# Tuning an antibody Fv against a saposin-type protein from Diabrotica balteata

The target was a saposin B-type domain-containing protein from the beetle Diabrotica balteata, possibly just one domain of it: MKTTLFLAVLACVGLTVYGQKNDFFCDTCVSFATAIQNFVKEEIPLDQVEKDAQALCDLLPGDLKTFCEKDLLPEVEKIYNAVSSTSPQEICQDLELC

The starting binder was an antibody Fv: VH: EVQLQESGPSLVKPSQTLSLTCSVTGDSITSGYWSWIRKFPGNKLEYMGYILTSGRAIYHPSLKSRISITRDTSKNQHYLQLSSVTTEDTATYYCANAKLDYWGEGTLVTVSA VL: DIVLTQSPATLSVTPGDSVSLSCRASQSVGFFLHWYQQKSHESPRLLIKYISELQSGIPSRFSGSGSGTDFTLSINSVETEDFGMYFCQQGLQFPFTFGGGTKLEIK

Here is the predicted structure of the unmutated complex.
């Protein structure tokens, strides 16, 4: 596994991020998409999901909240339309976050 | 800082509705996300649901048909209602923020004939 | 639902011992794994967020580690105030779930 070498490079530049493709961003995307999938299963309409999605970001710490607001919130409609046929993991791969 | 306190009856009869109040001080309930958790005999914890700043609540799927979490912003309180209770709903009920870093003291509710 | 399995159910130790408590998830929870302490007649107290982030006011003898599905809470040199229940909790997927707990008790 090459992950160890990548982590060592990040430590040398003073970053605390671990793993390739920012594993924390991937996990955050999966959590976000899973929440949207549950809203779709409950038949919550898109316009209400767009209002509620900010709450998903507000529960996240610091940089992950900012990432959620800048990179996930704009994708709510895309995720909403995809979750009935595509898994949250796959959606986040398609968004290039995993 | 933020403080939460549960109140309500300690004894509820089967088939009735359990109703609890959480009073919040030190923050406005409209600026946070608030939750209910219960602890069964035997130390099993269950995250029952939480309320969003919009006032809409998100519920544990197993409780969805009989749970309601609401709020009154003028009183800075949020509420739990659980209908059609059985003895299996006997638990200590906690209110908390959704992130679970602030908890109320908890209140034991016994469901008994 | 994601099931969290804690082991052992009970851990009997002498103050001064170092211990590790295990939490295993039925599927990956990423870094969304948190630890709580609950002493008798008290509410749960958050110890560690996101696998290893020690919360303010928590003694440095507590630490967390792990990844994916396997997580550990470690207590270096247990003190008498540490006895009680310990719970892990996942925050990745609603409903958020707790482990069954580990009771840390005096030997």
């Amino acid at each position: 596994m090459k992950t160890t070498l990548f982590l060592a490079v990040l430590a040398c530049v003073g970053l605390t991020v671990y793993g390739q493709k920012n594993d924390f961003f991937c996990d955050t995307c999966v959590s976000f998409a899973t929440a949207i999938q549950n809203f779709v299963k409950e038949e919550i309409p898109l316009d209400q999901v767009e209002k509620d999605a900010q709450a998903l970001c507000d529960l996240l710490p610091g940089d992950l909240k900012t990432f959620c607001e800048k990179d996930l919130l704009p994708e709510v409609e895309k995720i909403y339309n995809a979750v009935s046929s595509t898994s949250p993991q796959e959606i986040c791969q398609d968004l290039e976050l995993c | 800082e933020v403080q939460l306190q549960e109140s309500g009856p300690s004894l509820v009869k089967p088939s009735q509705t359990l109703s609890l109040t959480c009073s919040v001080t030190g923050d406005s309930i409209t600026s946070g996300y608030w939750s209910w958790i219960r602890k069964f005999p035997g130390n099993k914890l269950e995250y029952m649901g939480y309320i969003l700043t919009s006032g809409r609540a998100i519920y544990h799927p197993s409780l969805k048909s009989r749970i309601s979490i609401t709020r009154d912003t003028s009183k800075n309180q949020h509420y739990l209602q659980l209908s059609s209770v059985t003895t299996e709903d006997t638990a200590t009920y906690y209110c908390a923020n959704a992130k679970l870093d602030y908890w109320g003291e908890g209140t034991l509710v016994t469901v008994s004939a | 639902d994601i099931v969290l399995t804690q082991s052992p159910a009970t851990l009997s130790v002498t103050p001064g011992d170092s211990v590790s408590l295990s939490c295993r998830a039925s599927q990956s929870v990423g870094f969304f794994l948190h630890w709580y302490q609950q002493k008798s007649h008290e509410s749960p107290r958050l110890l560690i967020k996101y696998i290893s982030e020690l919360q303010s006011g928590i003694p440095s003898r507590f630490s967390g580690s792990g990844s994916g599905t396997d997580f550990t809470l470690s207590i270096n040199s247990v003190e008498t105030e540490d006895f009680g229940m310990y719970f892990c909790q996942q925050g990745l997927q609603f409903p958020f779930t707790f482990g069954g707990g580990t009771k840390l008790e005096i030997k």

The site was mostly helical, running from target F24 to L64. It mixed hydrophobic side chains, such as F39, L56 and L59, with acidic ones, such as D27, E42 and D52. Below, H: and L: mark the binder's heavy and light chains, and unprefixed residues belong to the target. Numbering is sequential along each chain and follows no antibody scheme.

At the outset, the heavy chain covered F39, E42 and the stretch from Q48 to L59, while the light chain lay against F24 to T34 and L60 to L64. All structures and effects on binding described here were computed, and none was measured.

## Round 1: L to V at position H:52

The variant with L to V at position H:52 was predicted to perform far worse than the starting design. In CDR-H2, the leucine had rested against D52. Valine is shorter and branches closer to the backbone, but the complex had no reliable pose to show what went amiss.

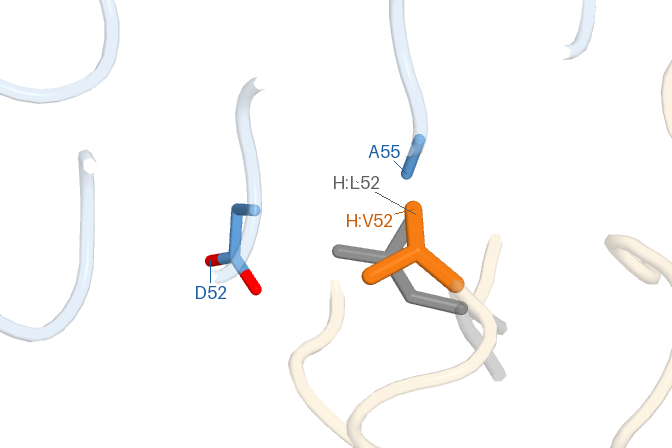
L to V at position H:52 near D52 and A55, with the old side chain gray, the new one orange and target residues blue. Dashes in these pictures mark polar contacts in a single prediction; the text counts only contacts that most of the models share.

## Round 2: Y to F at position H:33

Changing Y to F at position H:33 probably tightened binding, by prediction, and gave the best design so far. The CDR-H1 tyrosine had touched A55, D58 and L59 and hydrogen-bonded to D58. Without the hydroxyl, the ring lay against D52, A55 and L56 instead.

The surroundings shifted too. H:L52 reached F39 and H:T53 gained hydrogen bonds to D52, while H:R56 lost its salt bridge to D52 and L:L92 its backbone hydrogen bond to S31. The nonpolar ring may have allowed a better overall seating.

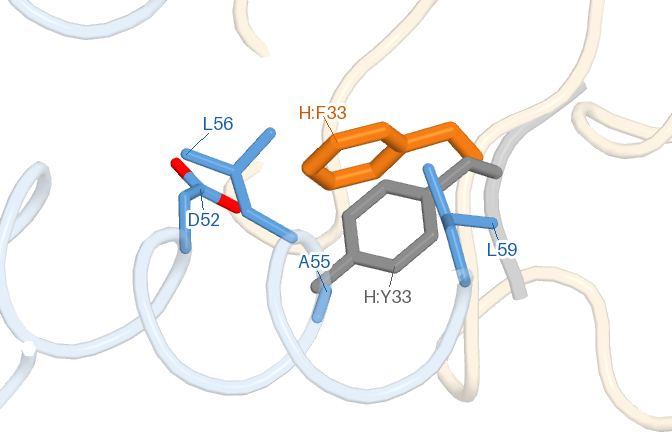
Y to F at position H:33 near D52, A55, L56 and L59, with the old binder laid onto the new pose.

## Round 3: G to H at position L:30

With G to H at position L:30, predicted binding was worse than for the best design so far. The CDR-L1 glycine had only grazed D27, whereas histidine packed against it and formed a hydrogen bond. However, L:F31 lost its backbone hydrogen bond to D27, H:I58 left N38, and H:A98 left L59. The added side chain seemed to disturb more than it contributed.

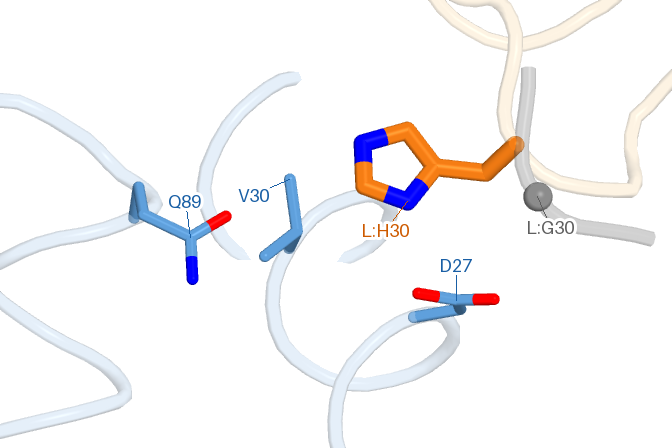
G to H at position L:30, with D27, V30 and Q89.

## Round 4: L to Y at position H:52

Placed in the best design so far, L to Y at position H:52 severely impaired predicted binding. Leucine had been lying against F39 and D52, and the tyrosine variant yielded no trustworthy pose. The ring may have been too bulky for that space.

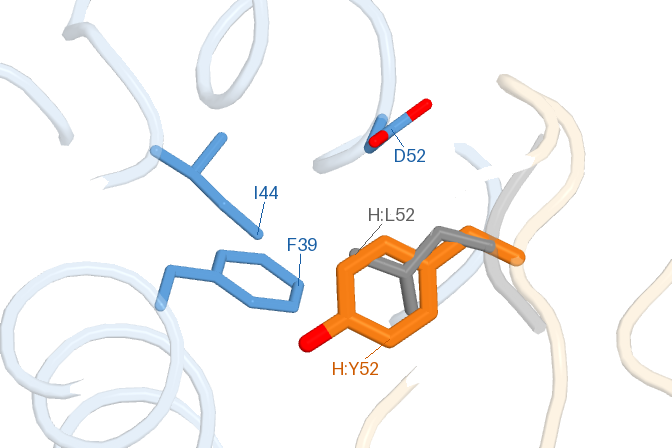
L to Y at position H:52, with F39, I44 and D52.

## Round 5: I to A at position H:58

Substituting I to A at position H:58 made for a much weaker binder in the prediction. This CDR-H2 isoleucine had spanned N38, F39 and E42. No dependable arrangement emerged with alanine, whose methyl group presumably could not cover that surface.

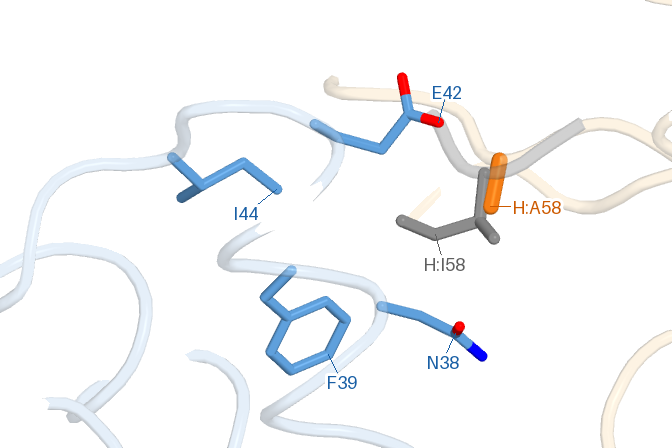
I to A at position H:58, with N38, F39, E42 and I44.

## Round 6: T to V at position H:53

The variant with T to V at position H:53 was computed to outperform the best design so far, and replaced it. The CDR-H2 threonine had hydrogen-bonded to D52 through both backbone and side chain, and valine kept only the backbone bond. The hydroxyl was apparently dispensable, though the contacts did not explain why losing it helped.

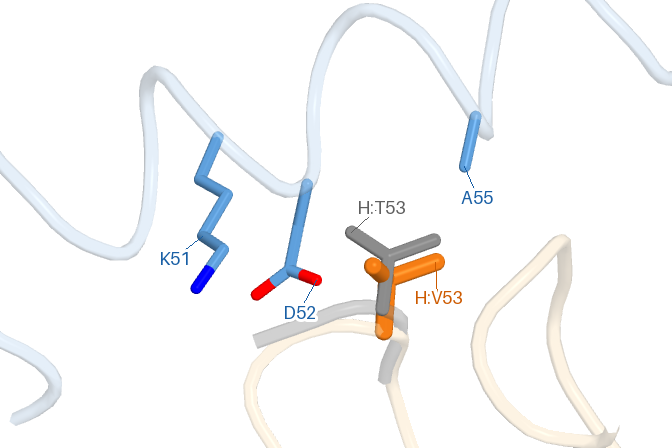
T to V at position H:53, with K51, D52 and A55.

## Round 7: S to T at position L:28

S to T at position L:28 probably left predicted binding about as tight as before, and was not kept. Neither residue made steady contact with the target from this part of CDR-L1.

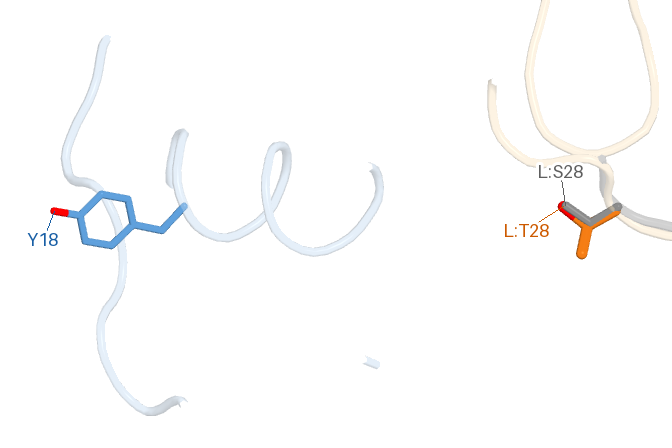
S to T at position L:28, with Y18.

## Round 8: Y to H at position H:50

Under Y to H at position H:50, modelled binding was essentially unaffected, so tyrosine stayed. It had only brushed F39 from CDR-H2, and the smaller histidine made no consistent contact. There seemed to be little to lose at this stage.

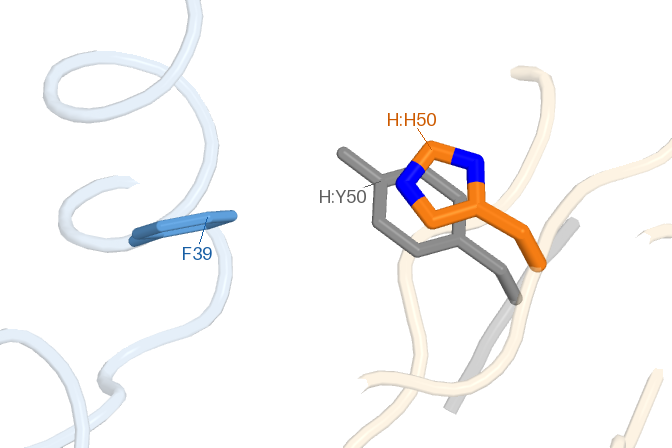
Y to H at position H:50, with F39.

## Round 9: Y to V at position L:50

Introduced into the best design so far, Y to V at position L:50 weakened predicted binding. The CDR-L2 tyrosine had packed against P61 and hydrogen-bonded to the backbone of L59. Valine still met P61 but could not form that bond, which was the likely cost. A new contact between H:F33 and L59 did not make up for it.

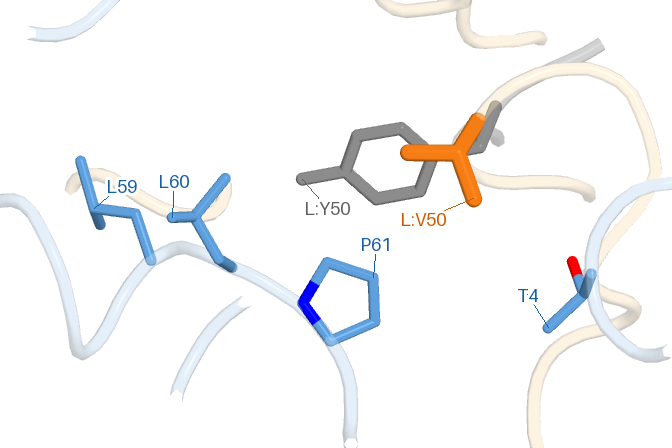
Y to V at position L:50, with T4, L59, L60 and P61.

## Round 10: F to K at position H:33

Swapping F to K at position H:33 produced a far weaker predicted binder. The ring had sat against D52, A55 and L56, and the lysine variant could not be placed with confidence. Despite the nearby acid, this spot appeared to favor an aromatic face over a flexible, charged chain.

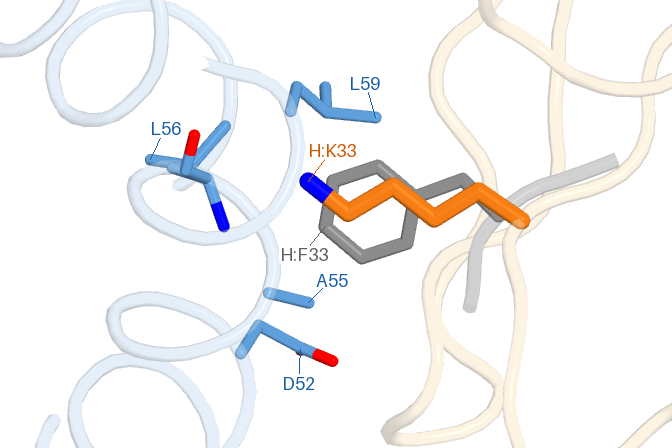
F to K at position H:33 near D52, A55, L56 and L59, with the variant laid onto the earlier design's pose.

## Round 11: F to L at position L:31

The variant with F to L at position L:31 was predicted to be on par with the best design so far, and was set aside. The CDR-L1 phenylalanine had touched F24, D27 and L64, with a backbone hydrogen bond to D27. Leucine retained only F24 and L64, while L:L92 picked up D27. Covering the hydrophobic residues evidently did not require a ring.

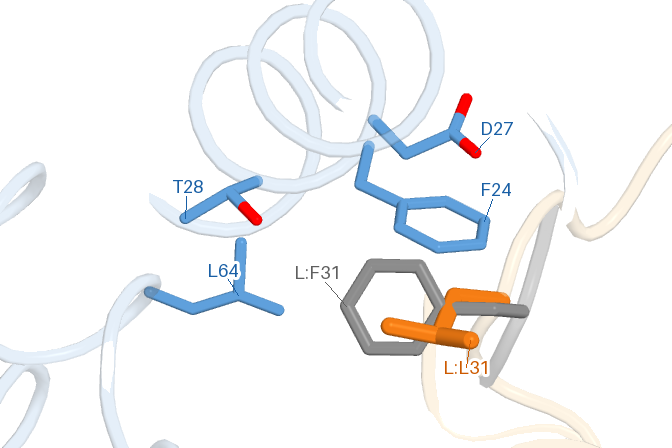
F to L at position L:31, with F24, D27, T28 and L64.

## Round 12: I to W at position H:58

I to W at position H:58 probably loosened binding greatly, going by the prediction. Isoleucine had fitted against N38, F39 and E42, whereas tryptophan gave no credible pose. Together with the alanine result, this suggested a space suited to a medium-sized side chain.

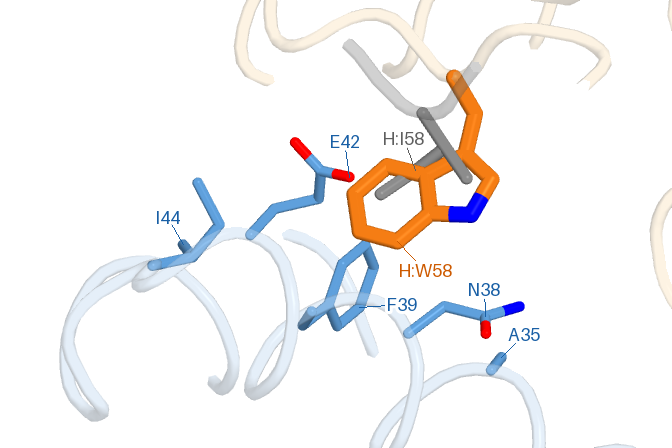
I to W at position H:58, with A35, N38, F39, E42 and I44.

## Round 13: S to A at position L:52

With S to A at position L:52, computed binding was about the same, and serine was retained. This CDR-L2 position had no lasting contact with the target, with or without its hydroxyl.

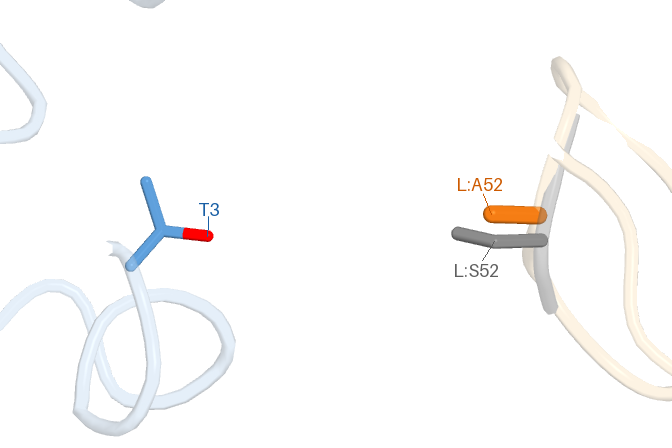
S to A at position L:52, with T3.

## Round 14: L to T at position H:52

Added to the best design so far, L to T at position H:52 boosted predicted binding and was carried forward. Threonine kept leucine's contacts with F39 and D52 and added a hydrogen bond to D52. H:F33 and H:Y50 now packed against F39 too, although H:R56 lost a hydrogen bond to the backbone of E42.

Valine has nearly the same shape and tyrosine also has a hydroxyl, yet both had fared badly. The advantage may therefore have come from a hydroxyl on a compact side chain. Those substitutions were made in earlier designs, however, so the comparison was imperfect.

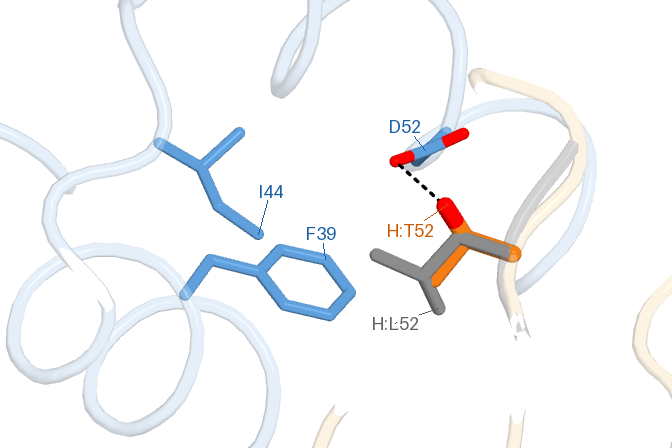
L to T at position H:52, with F39, I44 and D52.

## Round 15: E to I at position L:53

Exchanging E to I at position L:53 gave a binder expected to behave much like the best design so far, and it was not adopted. Both side chains merely skimmed P61 from CDR-L2, so the charge seemed to matter little.

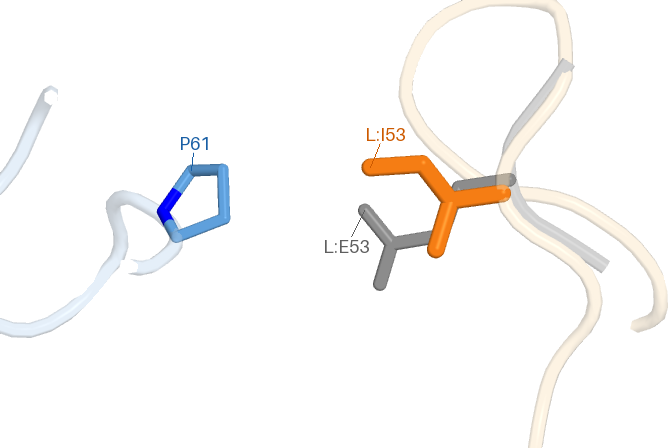
E to I at position L:53, with P61.

## Round 16: L to F at position L:92

The variant with L to F at position L:92 was predicted to bind better than the best design so far, and took its place. In CDR-L3, leucine had packed only against S31. Phenylalanine stretched across D27, V30 and S31, and the backbone hydrogen bond to S31 returned. Broader coverage of this helix plausibly outweighed the loss of packing between H:R56 and Q48.

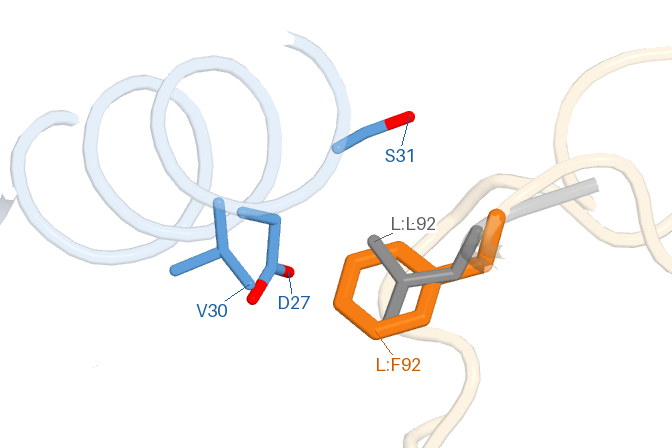
L to F at position L:92, with D27, V30 and S31.

## The final design

The best design overall carried Y to F at position H:33, L to T at position H:52, T to V at position H:53 and L to F at position L:92. It had a confidently modelled interface and was predicted to bind far better than the start.

Its sequence was: VH: EVQLQESGPSLVKPSQTLSLTCSVTGDSITSGFWSWIRKFPGNKLEYMGYITVSGRAIYHPSLKSRISITRDTSKNQHYLQLSSVTTEDTATYYCANAKLDYWGEGTLVTVSA VL: DIVLTQSPATLSVTPGDSVSLSCRASQSVGFFLHWYQQKSHESPRLLIKYISELQSGIPSRFSGSGSGTDFTLSINSVETEDFGMYFCQQGFQFPFTFGGGTKLEIK

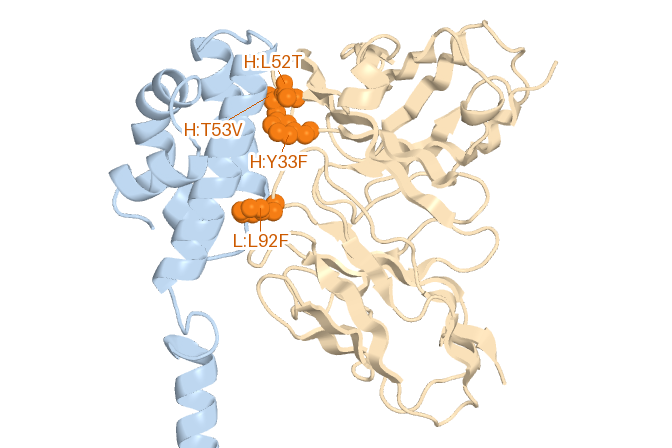
The whole final complex, with the target pale blue, the binder pale orange and the side chains that differ from the start as orange spheres.

## What this target wants from a binder

On the heavy chain, the predictions favored close fit around F39 and D52. That meant a nonpolar aromatic ring at H:33, compact, hydrogen-bonding threonine at H:52, and medium-sized isoleucine at H:58. At H:53 they preferred valine, with the backbone bonding to D52.

On the light chain, they favored phenylalanine at L:92 across D27, V30 and S31, and tyrosine at L:50 to reach the backbone of L59. Either phenylalanine or leucine served at L:31, against F24 and L64. L:F32 on the same helix as D27, and the salt bridge from H:K64 to E42, were present at both start and finish but were never tested.

The predictions argued against lysine at H:33, valine or tyrosine at H:52, very small or very large residues at H:58, histidine at L:30 and valine at L:50. Substitutions at positions with little or no contact mostly changed nothing. Hydrogen bonds alone were a poor guide to predicted binding, and were best judged alongside what happened to the rest of the interface.